The target is a ferredoxin from Gammaproteobacteria.

Target sequence: MAEFYVEINAQANGDHLVHNAACSLLPAKDGIRYLGSIASCASAVKKAAESFRQVNGCPQCATSCHIA

Starting binder sequence: MHLLKKKLILIDPKSGDKVTIDLEQKSENVFDATLNYSSGKIKIFVFDKKDKSEKESVEESIIKELGDSEKKKEKIIKLLDV

All structures and outcomes here are computed rather than measured, with each substitution's effect inferred from a prediction of the complex.

## Candidate 1

Would changing the binder's aspartate 48 to glutamine and glutamate 54 to leucine be a gain or a loss for binding?

Result: A large predicted loss, so the starting design remains the parent. In it, Asp48 forms a salt bridge with target Lys46, while Glu54 rests against target Ala39 and hydrogen-bonds to Ser40 and Ser43. The candidate cannot be placed reliably. Removing both carboxylates probably costs these polar links, but the two effects cannot be separated.

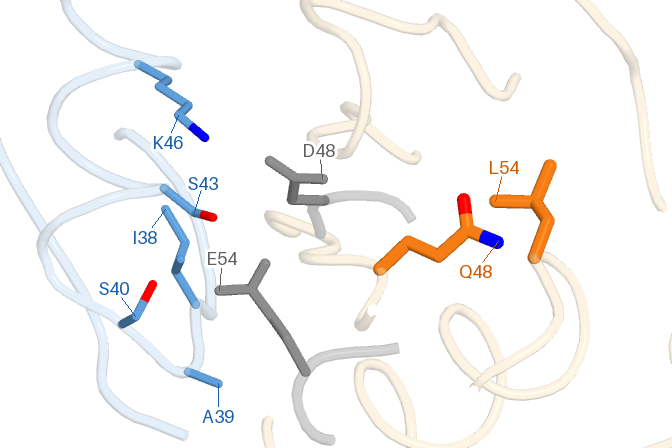
Aspartate 48 to glutamine and glutamate 54 to leucine, overlaid on the parent's pose near target Ser40, Ser43 and Lys46, with old side chains gray, new ones orange and target residues blue. Throughout, dashed lines are the polar contacts of just the one model drawn; only those that persist from model to model count as bonds in the text.

## Candidate 2

Would you keep or drop a binder with phenylalanine 45 changed to methionine?

Result: Drop it; predicted binding suffers greatly. Phe45, on the binder's fourth strand, lies against target Met1 and Ser37. With methionine, no dependable arrangement emerges, suggesting that a flexible chain cannot replace the flat ring.

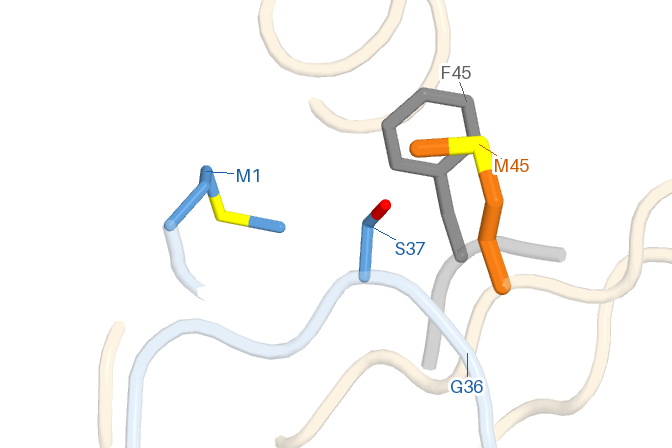
Phenylalanine 45 to methionine, overlaid on the parent's pose beside target Met1, Gly36 and Ser37.

## Candidate 3

Is binding lower or higher after changing the binder's serine 57 to glycine?

Result: Lower, in the prediction, and the parent stays. Ser57, in the binder's first helix, touches target Met1. Glycine loses that contact and may also loosen the helix. Binder Lys43 gains a salt bridge to target Glu3 and a hydrogen bond to Ser37, apparently without compensating.

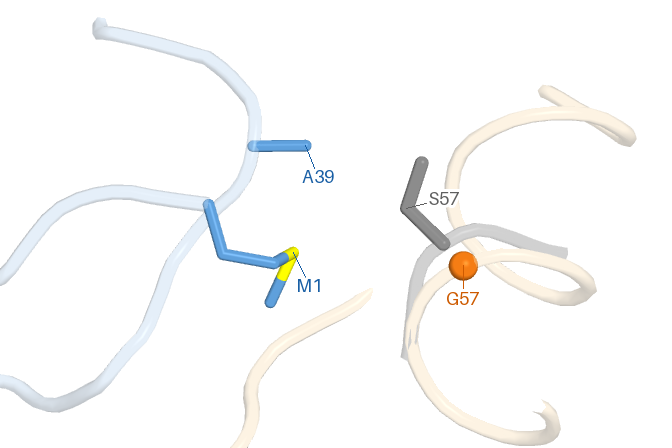
Serine 57 to glycine, near target Met1 and Ala39.

## Candidate 4

Which word fits binding after the binder's aspartate 48 becomes histidine: stronger or weaker?

Result: Much weaker, as modelled, so it is discarded. The binder's position becomes uncertain. Histidine is bulkier and lacks the negative charge that pairs with target Lys46, so this single substitution suggests that the salt bridge matters.

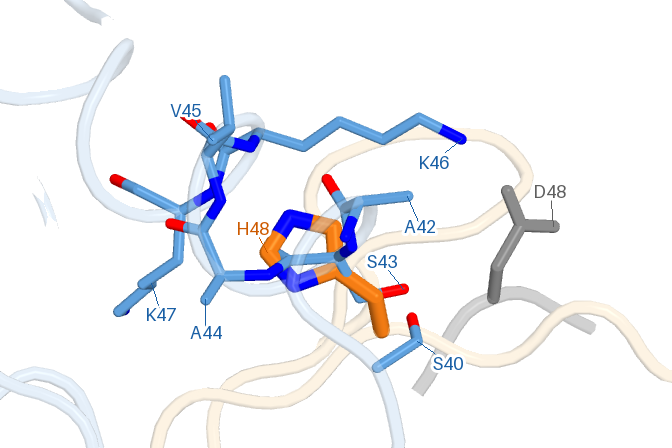
Aspartate 48 to histidine, overlaid on the parent's pose near target Ser43, Lys46 and Lys47.

## Candidate 5

Should you worry that changing the binder's isoleucine 44 to lysine and serine 61 to tyrosine might wreck binding?

Result: Yes, binding is predicted to worsen, and neither is kept. Ile44, on the fourth strand, covers target Tyr34 and Gly36. Lysine retains the backbone hydrogen bond to target Ser37 but loses that packing and brings positive charge near target Lys47. Ser61 only grazes target Met1, and tyrosine finds no lasting contact. Binder Lys43 again reaches target Glu3 and Ser37. Either substitution could contribute to the decline.

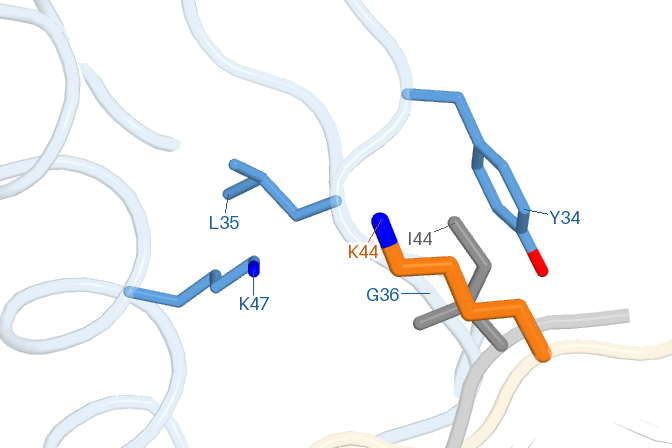
Isoleucine 44 to lysine, near target Tyr34, Gly36 and Lys47.

## Candidate 6

Does changing the binder's phenylalanine 45 to serine and valine 46 to tyrosine sacrifice binding strength?

Result: Yes, much predicted strength is sacrificed, and the parent stands. Val46 makes a backbone hydrogen bond with target Ser37 and nestles against Ile38 and Lys47. The candidate has no trustworthy placement. Tyrosine may crowd this spot while serine leaves the ring's space empty, though neither is tested alone.

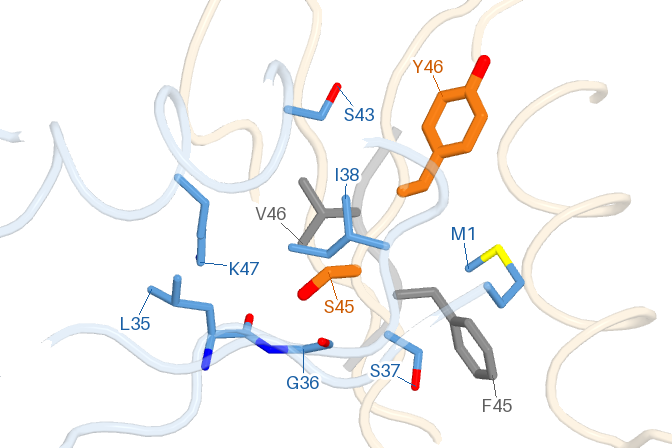
Phenylalanine 45 to serine and valine 46 to tyrosine, overlaid on the parent's pose near target Met1, Ser37, Ile38 and Lys47.

## Candidate 7

Would changing the binder's phenylalanine 45 to leucine be a gain or a loss?

Result: A large predicted loss, so Phe45 stays. Leucine is hydrophobic too, yet like methionine it yields no reliable complex. The surface at target Met1 and Ser37 seems to need the ring's size or shape as well.

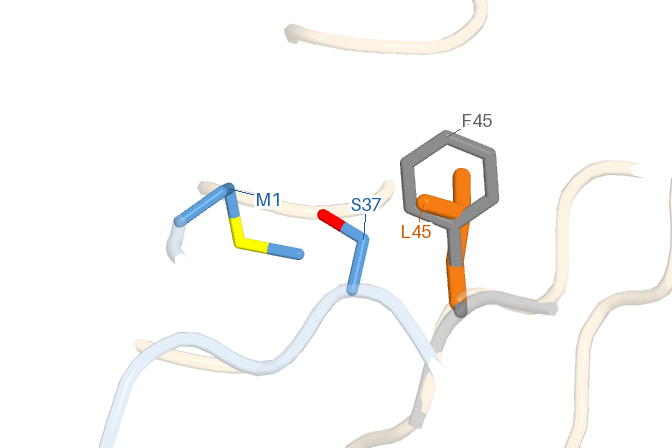
Phenylalanine 45 to leucine, beside target Met1 and Ser37.

## Candidate 8

Would you keep or drop a binder with lysine 26 changed to aspartate and glutamate 54 to methionine?

Result: Drop it; computed binding suffers badly. Lys26, in a binder loop, leans on target Glu50 near the similarly charged Lys47. Aspartate could ease that repulsion but might repel Glu50 instead, while methionine cannot match Glu54's hydrogen bonds to the target serines. The docking is too uncertain to show which matters.

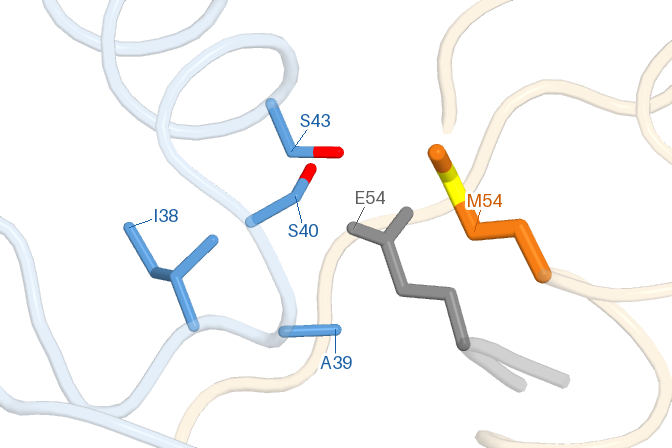
Glutamate 54 to methionine, near target Ala39, Ser40 and Ser43.

## Candidate 9

Is binding lower or higher after changing the binder's aspartate 22 to asparagine and valine 82 to isoleucine?

Result: Higher, by prediction, and this becomes the parent. Neither position 22, on the second strand, nor position 82, at the chain's end, touches the target consistently before or after. The contacts do not explain the gain, and neither substitution can be credited alone.

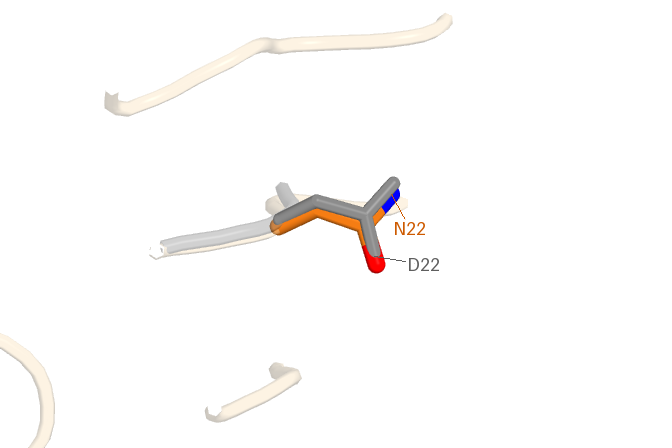
Aspartate 22 to asparagine, with no target residue close enough to draw.

## Candidate 10

Stronger or weaker: which describes binding once the binder's isoleucine 44 becomes valine?

Result: Much weaker in the model, so Ile44 stays. Valine preserves the contact with target Gly36 and the backbone bond to Ser37 but no longer reaches Tyr34. Isoleucine's one extra carbon appears to supply valuable packing against that ring.

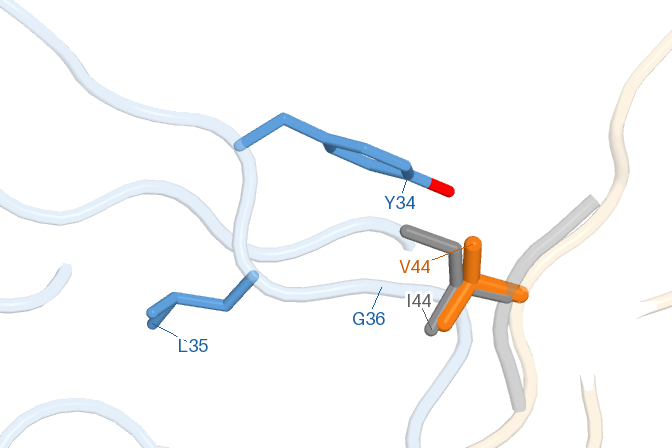
Isoleucine 44 to valine, beside target Tyr34, Leu35 and Gly36.

## Candidate 11

Is there reason to fear that changing the binder's serine 61 to glutamate might wreck binding?

Result: No, it is expected to enhance binding, and the candidate becomes the parent. Where serine only brushes target Met1, glutamate settles against it. The longer side chain probably helps by bridging the gap from the helix, although size alone seems insufficient, since tyrosine makes no such contact in candidate 5.

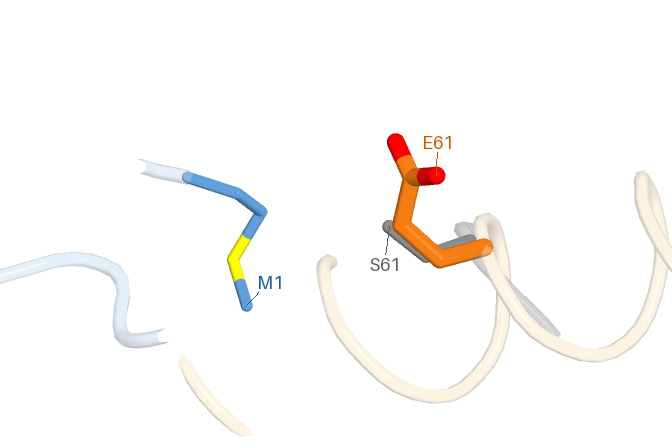
Serine 61 to glutamate, next to target Met1.

## Candidate 12

Does changing the binder's isoleucine 44 to valine and glutamate 61 to lysine sacrifice binding strength?

Result: Yes, predicted strength falls sharply, and both are rejected. The binder docks differently. Val44 now touches target Ala49 and forms a backbone hydrogen bond with Val55, while Lys61 hydrogen-bonds to target Gln54. These replace the contacts with target Tyr34, Gly36, Ser37 and Met1. Valine already does poorly alone, so lysine's share is unclear.

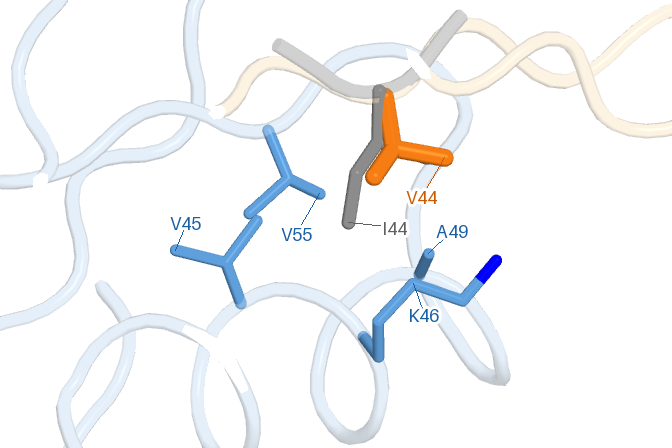
Isoleucine 44 to valine, with the old binder overlaid on the new pose near target Ala49 and Val55.

## Candidate 13

Would changing the binder's isoleucine 44 to threonine be a gain or a loss?

Result: A predicted loss, leaving the parent in place. Threonine keeps the contact with target Gly36 and the backbone bond to Ser37 but misses Tyr34. Every replacement tried here loses that ring contact, pointing to isoleucine's hydrophobic reach. The contacts do not explain why threonine's setback is milder than valine's.

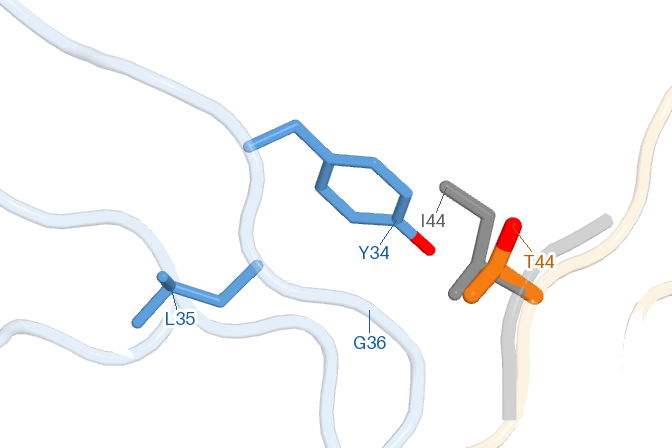
Isoleucine 44 to threonine, beside target Tyr34, Leu35 and Gly36.

## Candidate 14

Would you keep or drop a binder with valine 30 changed to leucine?

Result: Keep it; predicted binding improves greatly, making this the parent. From the third strand, Val30 touches only Lys46 on the target's helix, whereas leucine reaches Lys47 too. Lysines have long hydrocarbon stems, which leucine plausibly covers better. Binder Ser57 also regains its contact with target Met1.

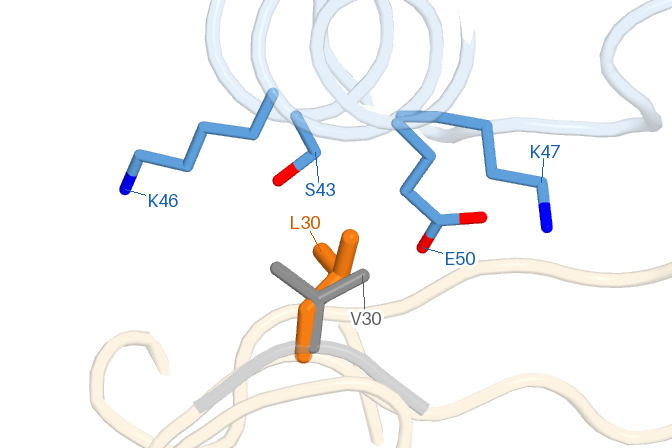
Valine 30 to leucine, near target Ser43, Lys46, Lys47 and Glu50.

## Candidate 15

Is binding lower or higher after changing the binder's valine 46 to proline and glutamate 54 to alanine?

Result: Far lower, as computed, so neither is carried forward. No convincing docking is found. Proline lacks a backbone amide hydrogen and probably disrupts strand pairing at target Ser37, while alanine's side chain cannot hydrogen-bond to target Ser40 or Ser43. Either could be responsible.

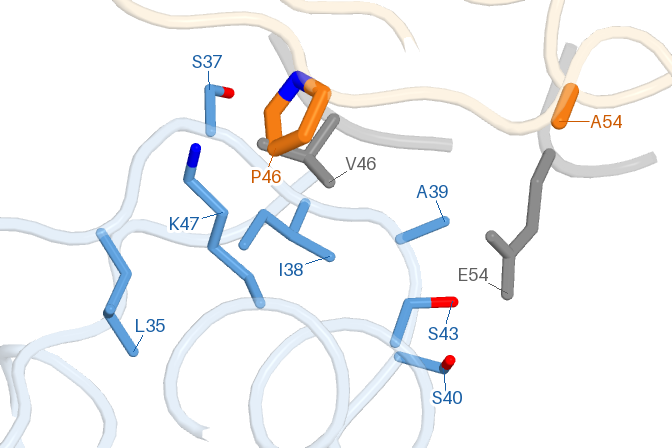
Valine 46 to proline and glutamate 54 to alanine, overlaid on the parent's pose near target Ser37, Ile38, Ser40 and Ser43.

## Candidate 16

Which word fits binding when the binder's serine 57 becomes isoleucine: stronger or weaker?

Result: Much weaker, by prediction, so Ser57 stays. Isoleucine keeps the contact with target Met1 and adds Ala39, and binder Val58 also meets Met1. These extra contacts do not explain the decline. Since glycine also fares worse, the site may suit a side chain that is small but present.

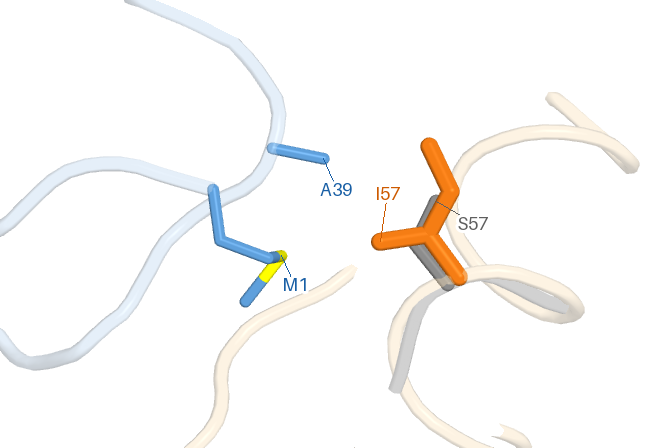
Serine 57 to isoleucine, beside target Met1 and Ala39.

## What the predictions favor

The best design is candidate 14, with a confidently modelled interface and far better predicted binding than the start. It carries aspartate 22 to asparagine, valine 30 to leucine, serine 61 to glutamate and valine 82 to isoleucine.

Final binder sequence: MHLLKKKLILIDPKSGDKVTINLEQKSENLFDATLNYSSGKIKIFVFDKKDKSEKESVEEEIIKELGDSEKKKEKIIKLLDI

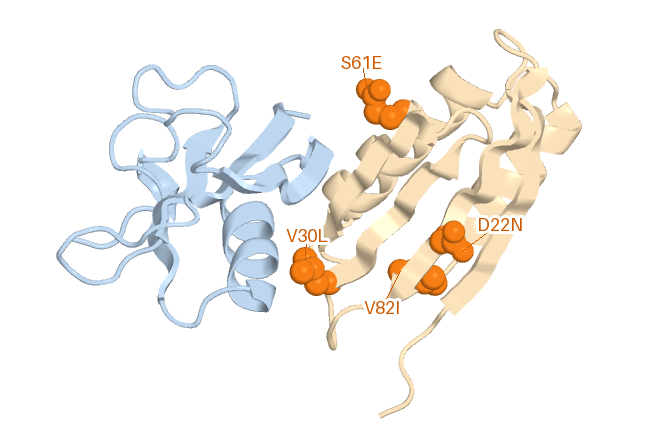
The final complex, with the target pale blue, the binder pale orange and side chains that differ from the start as orange spheres.

The predictions favor a binder strand that pairs with the target's backbone at Ser37. Along it, Ile44 reaches target Tyr34, aromatic Phe45 covers target Met1, and compact Val46 meets target Ile38 and Lys47.

On the target's helix, Lys46 and Lys47 suit both hydrophobic cover from binder Leu30 and salt bridges from binder Asp48 and Asp32, respectively, though Asp32 is never varied. On the binder's helix, small Ser57 and longer Glu61 are favored against target Met1. Binder Glu54 hydrogen-bonds to target Ser40 and Ser43 and looks worth keeping, although it is only ever replaced alongside another residue, as is Val46.

In the binder, the predictions argue against shortening Ile44, removing the ring at 45 or the negative charge at 48, and placing glycine or a bulky branched side chain at 57.